Design review of a nanobody against a YlxR domain-containing protein

The nanobody covers a patch of strand, helix and loop on a YlxR domain-containing protein from the Terrabacteria group, where acidic side chains lie alongside hydrophobic ones. All structures and binding effects here are computed predictions, with no experimental measurement behind them.

Target sequence: MKTKKVPLRVCAGCQEQKPKKELLRIVRTPDDLVEIDRTGKKSGRGVYVCADRECLDKAYKEHRLERSLKTKVSEEIYEELRGRLE

Starting nanobody: QVQLQESGGGLVQAGGSLRLSCTTSGFTSSIFAVSWFRQAPGEEREFVGAIRVSIGKTYYADSVKGRFTISRDNAKNTFYLQMNSLKTEDTAVYYCAAALSIPLNISIERHYNYWGQGTQVTVSS

Backbone model:
């Protein structure tokens, strides 16, 4: 019996591998917009985080959002992302 | 569906005041920012000011600081640009724009995906 393959990604917060469907993708689009990409289909550089504040906070504090998106992530951008988790 | 519509433009004498309105409709997601840009004939479109919708913080170009004020009426999805102490160099087509995503720089026009059609402001001496 073959098991189903589920795409895995690493959360930038806790750094654990998880099914992609359990993670949120934060994307920097080609137009330099930062978005939460709920479909996984948006163009641009992306980073995956667990859908909770603790992982987002850690990814931000440790500069992993900035590294993956290759841009500064100001406190204002981070606060907006944090609010959009809810 | 998504619409931004400006109104309130017109002819005004230097030193006068004018209030522009920007009405938003058809948005299903939260708006991060609403901004005003302007374009004089033969010039590139330039940033005038913006408001972050969630917290109400405003930003202004140096050329309009102290003279222009952005505000909003949450009940009617309307944003205002109050223009005081108008000068002839303020003559331009004024556009409102909205960002649903989070632009890296609030003052750069290509970071805004939704635009109104523009309203003419003419300041005579």
């Amino acid at each position: 019996m073959k098991t189903k393959k589920v795409p895995l990604r690493v959360c930038a917060g806790c750094q654990e591998q998880k099914p992609k469907k359990e993670l949120l993708r934060i994307v920097r689009t080609p137009d330099d917009l930062v978005e939460i990409d709920r479909t996984g289909k948006k163009s641009g550089r992306g980073v995956y985080v667990c859908a909770d504040r603790e992982c987002l906070d850690k990814a931000y504090k440790e500069h992993r959002l900035e590294r993956s998106l290759k841009t500064k992530v100001s406190e204002e951008i981070y606060e907006e992302l944090r609010g959009r988790l809810e | 569906q998504v619409q931004l519509q400006e109104s309130g433009g017109g002819l005004v004498q230097a030193g006068g005041s004018l209030r522009l309105s920007c009405t938003t409709s058809g948005f299903t997601s939260s708006i991060f920012a609403v901004s005003w840009f302007r374009q004089a004939p033969g010039e590139e479109r330039e940033f005038v000011g913006a408001i972050r919708v969630s917290i109400g913080k405003t930003y202004y170009a140096d050329s309009v600081k102290g003279r222009f004020t952005i505000s909003r009426d949450n009940a009617k999805n309307t944003f205002y640009l109050q223009m005081n102490s108008l000068k002839t160099e303020d003559t331009a087509v004024y556009y409102c724009a909205a960002a649903l995503s989070i632009p890296l720089n609030i003052s750069i026009e290509r970071h805004y995906n939704y635009w109104g059609q523009g309203t003419q402001v003419t300041v005579s001496s």

Numbering is sequential along each chain and follows no antibody scheme. At the start, the binder's CDR3 runs along target D32 to E35 and reaches the helix bearing I77 to R84, while CDR1 and CDR2 meet target E76 and E80. Each round changes the parent, meaning the best binder so far, and only improvements are carried forward.

1. The predicted binding outcome for I102T, compared with the parent, is a loss. In CDR3, I102 makes a backbone hydrogen bond with target V34 and nestles among V34, I77, E80 and L81. Threonine leaves the binder without a reliable placement, perhaps because it is too small and polar for this largely hydrophobic site.

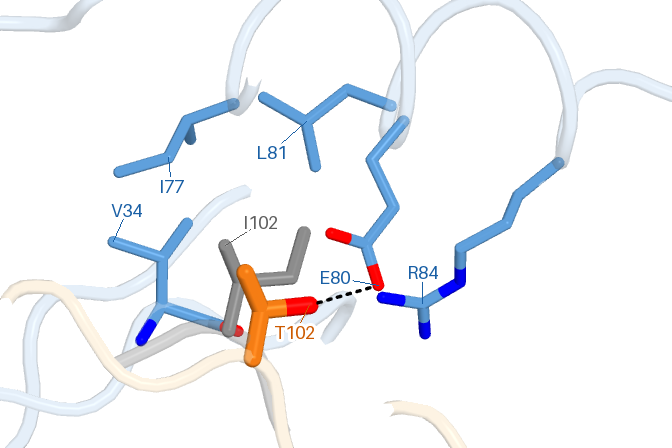
I102T near target V34, I77, E80 and L81, with the old side chain gray, the new one orange and target residues blue. These views use one predicted model apiece and draw its polar contacts as dashes; only those that persist from model to model count as bonds in the text.

2. In the L104H variant, predicted recognition of the target is poorer. L104 in CDR3 lies against target R28, D32, V34 and T71, pairing its backbone with D32. The variant's position is uncertain, but a polar ring plausibly suits this spot less than leucine does.

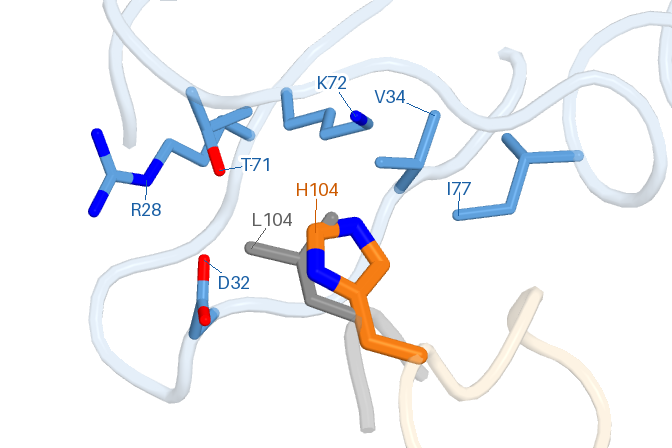
L104H beside target R28, D32, V34 and T71.

3. The binder bearing R110K and H111Y is predicted to engage the target less tightly than the parent does. In CDR3, R110 grazes target D31 and D32, while H111 rests on D32 and L33. No dependable complex emerges, and neither change can be blamed alone.

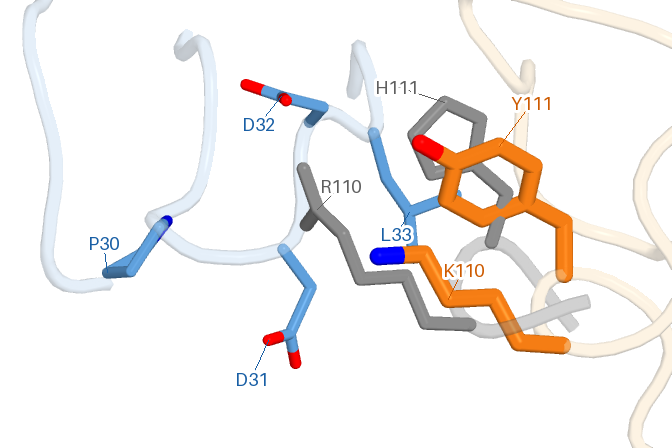
R110K and H111Y near target D31, D32 and L33.

4. For S101R, the computed outcome is a gain. This CDR3 position keeps its contact with target L33 and trades a hydrogen bond to E35 for a salt bridge, while binder P103 picks up L33. Charge pairing, the extra packing or both may account for the benefit. S101R is carried forward.

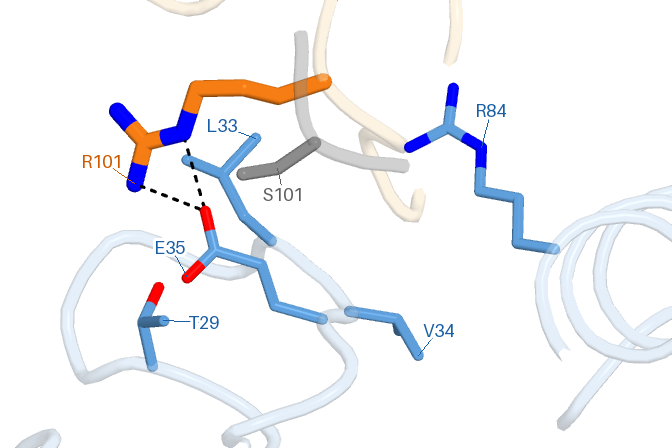
S101R beside target L33, V34 and E35.

5. With R101L, modelled recognition is far poorer. Leucine cannot reproduce arginine's salt bridge to target E35, and the binder finds no convincing fit. A hydrophobic side chain may be unwelcome beside that carboxylate.

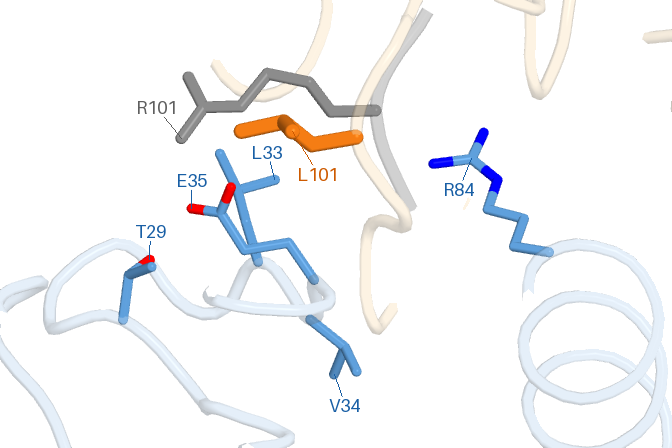
R101L near target L33 and E35.

6. The F32W binder is expected to hold the target less tightly than the parent. In CDR1, F32 leans on target E80. Tryptophan keeps that contact and adds a hydrogen bond; elsewhere, binder Y59 gains contact with target E76 and binder P103 loses target L33. The larger ring may cost more than its hydrogen bond returns.

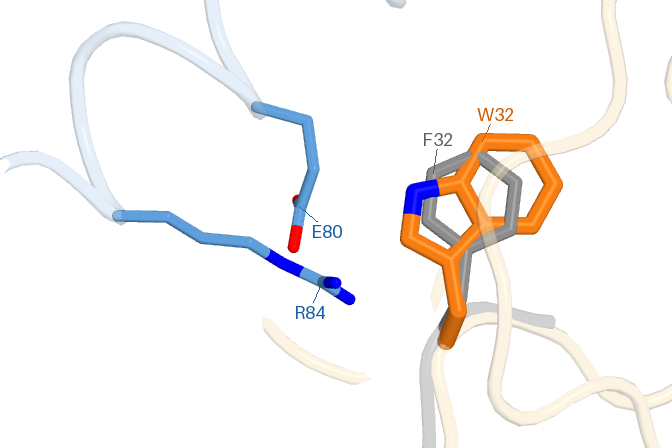
F32W beside target E80 and R84.

7. The predicted result of I102M is a large loss. The parent's I102 touches target V34, I77, E80, L81 and R84, whereas the variant cannot be placed with confidence. Methionine is also hydrophobic, which suggests that isoleucine's compact, branched shape matters.

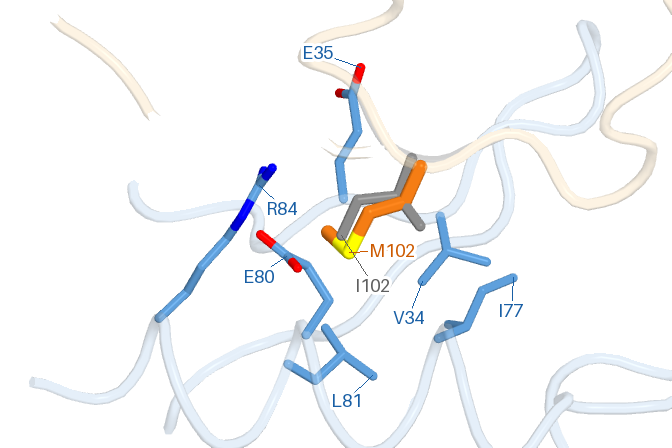
I102M among target V34, I77, E80 and L81.

8. In the S54H variant, computed recognition is about unchanged. Either residue at this CDR2 position only brushes target E80. Binder F32 shifts from target E80 to R84, target I77 exchanges binder I102 for L104, and binder L100 loses its backbone hydrogen bond to target R84. The reshuffle brings no net benefit, so the parent stays.

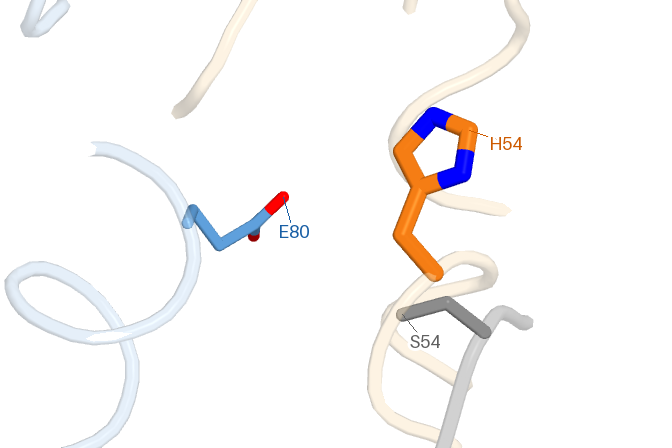
S54H beside target E80.

9. The binder carrying S54F and K57R, both in CDR2, is predicted to bind less tightly. Position 54 still skims target E80, and position 57 keeps its salt bridge to target E76. Binder R52 exchanges its E80 salt bridge for simple contact, and binder L100 and I102 lose target R84. These losses may outweigh new contacts from binder F32 to target R84 and binder I55 to target E79, though the changes' separate effects are unknown.

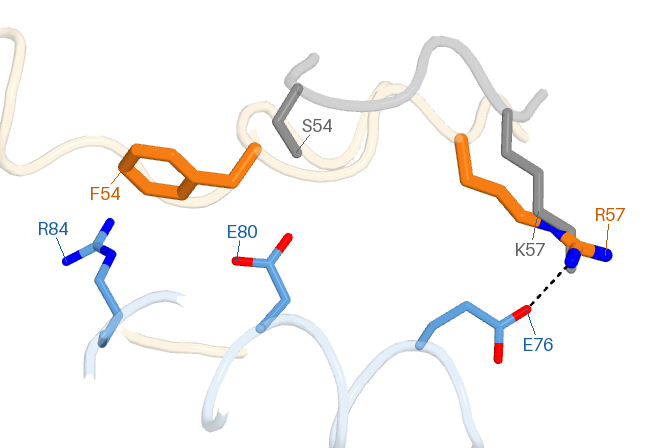
S54F and K57R near target E76, E80 and R84.

10. For R101W with R110S, the computed outcome is a large loss. Binder R101 pairs with target E35, R110 hardly reaches target D31, and the variant has no trustworthy placement. Hydrophobic bulk at 101 is a plausible cause, as with leucine, but R110S may contribute.

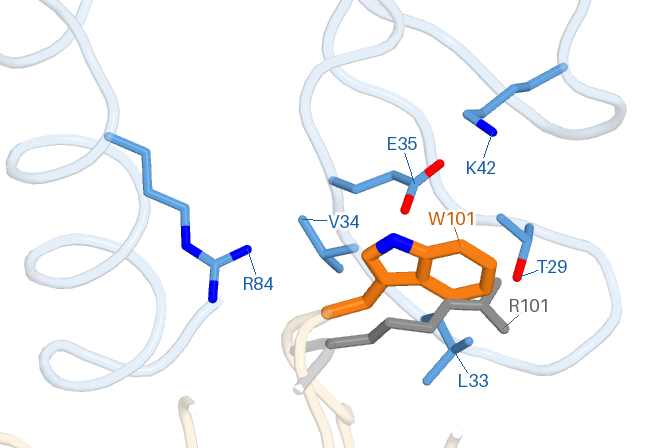
R101W beside target L33, V34 and E35.

11. With L104K, predicted recognition is much poorer. Leucine's fit against target R28, D32, V34 and T71 gives way to an unresolved binding mode. Lysine would bring a positive charge near R28 and the nonpolar V34, probably an unfavorable setting despite nearby D32.

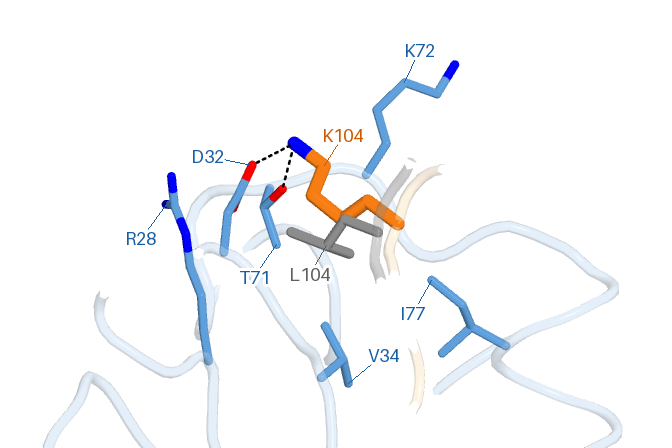
L104K among target R28, D32, V34 and T71.

12. The binder bearing I102T, now on the R101 parent, is expected to engage the target far less tightly. Again no credible pose replaces isoleucine's fit between target V34 and the helix. Arginine next door apparently cannot compensate.

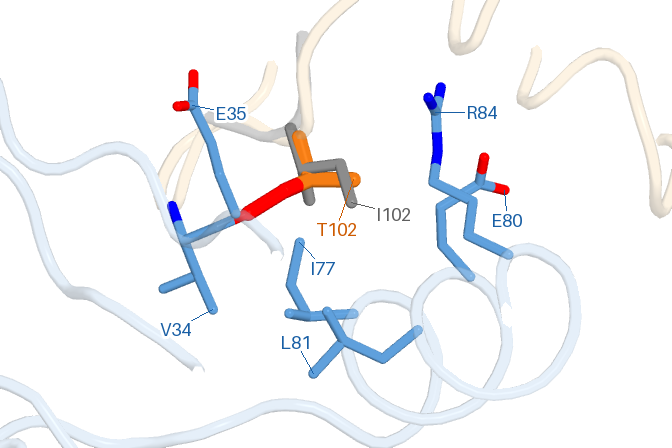
I102T near target V34, I77, L81 and R84.

13. The predicted outcome for F32S is a large gain. Serine hydrogen-bonds to target E80, where phenylalanine only made contact. Binder R101 adds packing against target E35, although binder R52 loses its salt bridge to E80. Since tryptophan also offered a hydrogen bond, small size together with polarity seems to be what suits this acidic spot. F32S joins the parent.

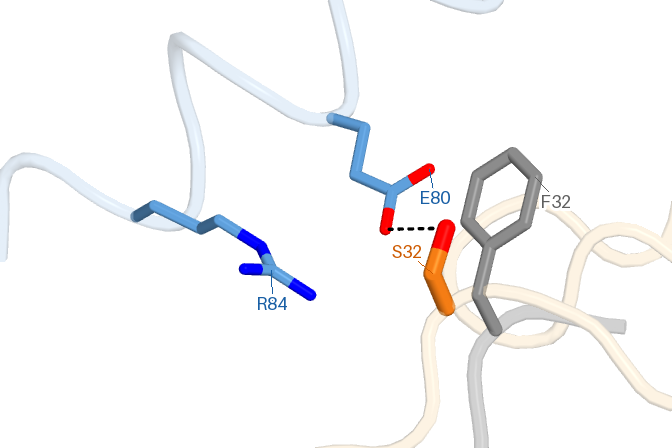
F32S beside target E80 and R84.

14. In the I102L variant, modelled recognition is far poorer. Leucine retains the backbone bond to target V34 and the contacts with V34, I77, E80 and L81, losing only R84. That difference hardly explains so large a drop; the position of the side-chain branch may matter.

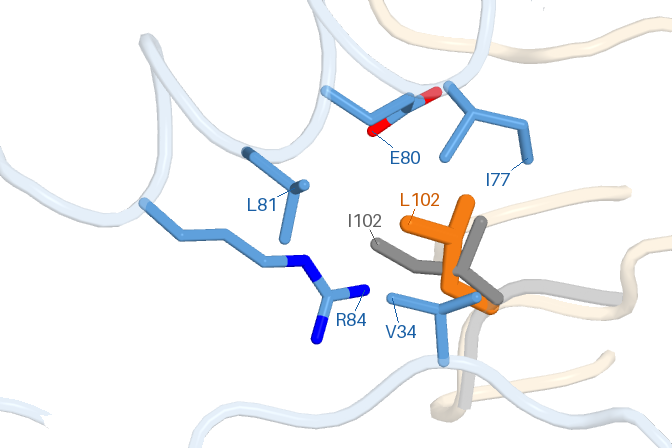
I102L among target V34, I77, E80, L81 and R84.

15. With R52N and L104F, the binder is predicted to hold the target much less tightly. In the parent, R52 of CDR2 touches target E76 and L104 sits by target R28 and V34. The variant's orientation is uncertain. Phenylalanine may crowd leucine's site, but its effect cannot be separated from that of shortening residue 52.

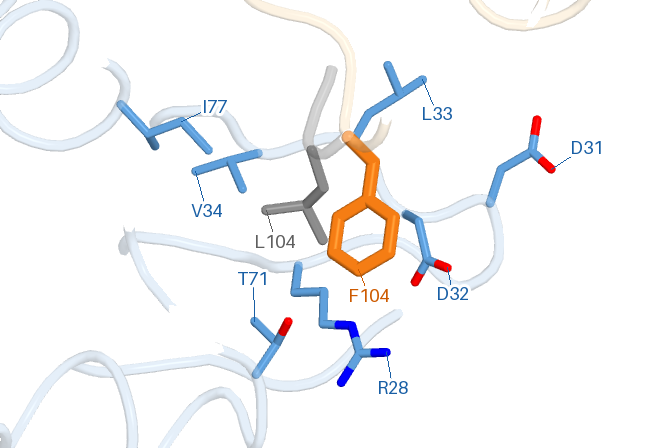
L104F, with the variant laid onto the parent's pose, near target R28, D32, V34 and T71.

16. The computed outcome for S54H, now on the S32 parent, is a wash. Where serine scarcely reaches target E80, histidine contacts E79 and E80 and hydrogen-bonds to the E79 backbone. The added contacts bring no evident advantage, and serine stays.

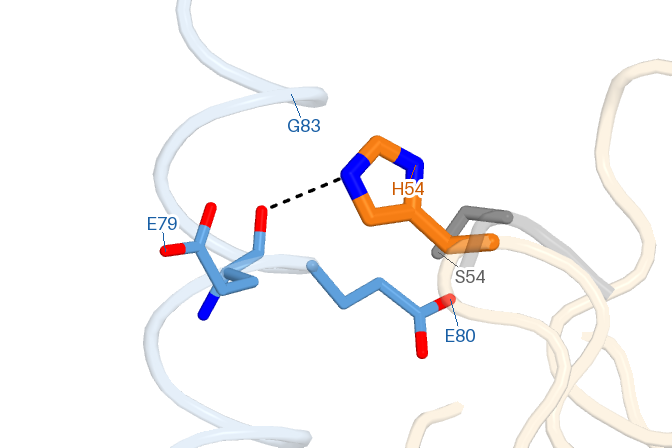
S54H near target E79, E80 and G83.

17. In the R101G variant, predicted recognition is intact, about level with the parent's. Glycine gives up the salt bridge to target E35 and only grazes L33, V34 and E35. The contacts do not explain this tolerance, but it suggests the bridge is dispensable in this parent. R101 is retained.

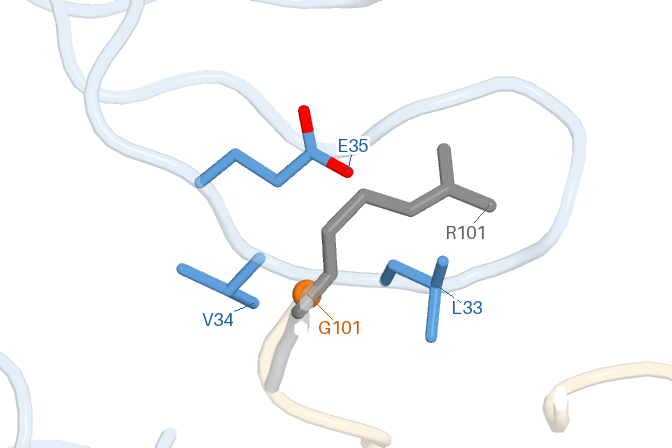
R101G beside target L33, V34 and E35.

18. The binder bearing I55L and S107N is predicted to engage the target more tightly than the parent. In CDR2, I55 touches only target E76, whereas leucine spans E75, E76 and E79. Position 107 in CDR3 has no lasting target contact either way. Binder S54 gains a hydrogen bond to the target E76 backbone, while binder K57 loses its E76 salt bridge, and binder R101 and P103 lose packing against target E35 and L33, respectively. Broader helix coverage is a plausible cause, but neither change is tested alone. Both are carried forward.

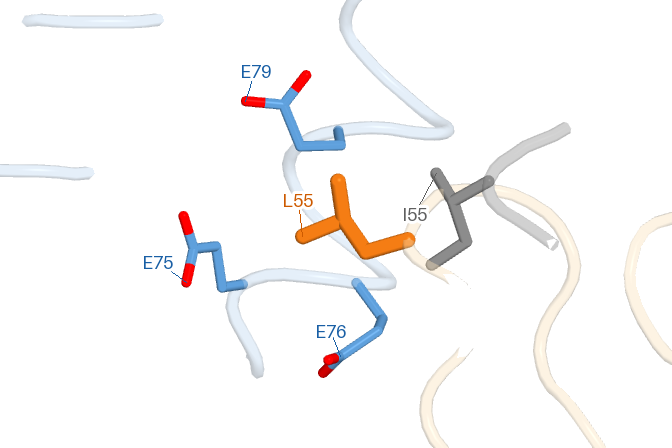
I55L beside target E75, E76 and E79.

19. For L55K with I102Y, the predicted outcome is a large loss. The parent's L55 lies along target E75, E76 and E79, and its I102 sits between target V34 and the helix; the variant yields no reliable complex. Tyrosine's bulk is a reasonable suspect given the other results at 102, though L55K may share the blame.

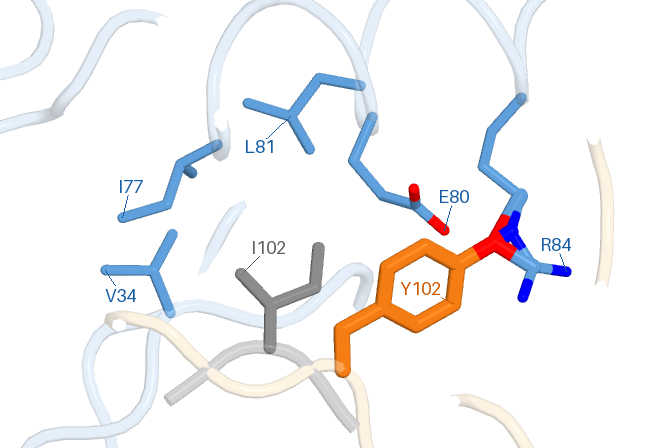
I102Y among target V34, I77, E80 and L81.

The best design overall comes from round 18 and carries F32S, I55L, S101R and S107N. Its interface is modelled with confidence, and its predicted binding is far better than the starting nanobody's.

Final nanobody: QVQLQESGGGLVQAGGSLRLSCTTSGFTSSISAVSWFRQAPGEEREFVGAIRVSLGKTYYADSVKGRFTISRDNAKNTFYLQMNSLKTEDTAVYYCAAALRIPLNINIERHYNYWGQGTQVTVSS

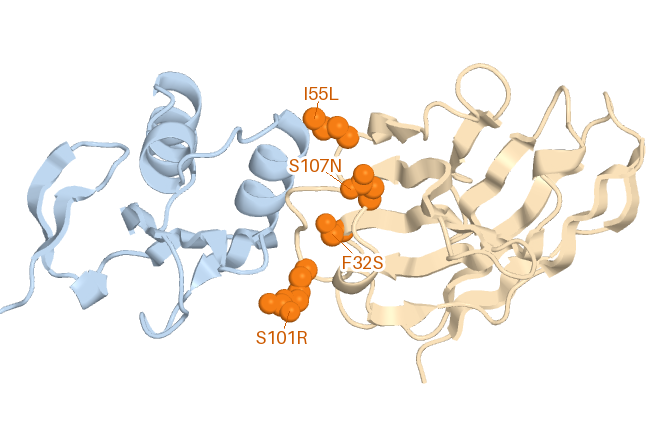
The whole final complex, with the target pale blue, the binder pale orange and side chains that differ from the start as orange spheres.

The predictions favor a binder anchored by CDR3, with I102 and L104 pairing their backbones with target V34 and D32 and fitting aliphatic side chains against the surface around V34. Position 102 wants isoleucine: threonine, methionine and even leucine all fare worse. At 104, leucine is preferred to histidine or lysine. At 101, arginine facing target E35 improves on serine and glycine does about as well as arginine, while bulky hydrophobic residues look best avoided. Binder R110 and H111 complete this edge at target D31.

Along the acidic helix, the predictions favor a small polar residue at binder position 32, hydrogen-bonding to target E80, over an aromatic ring. They also favor leucine at 55 across target E75, E76 and E79, at least together with binder N107. Histidine at 54 offers no advantage over serine, a reminder that extra contacts alone need not improve predicted binding.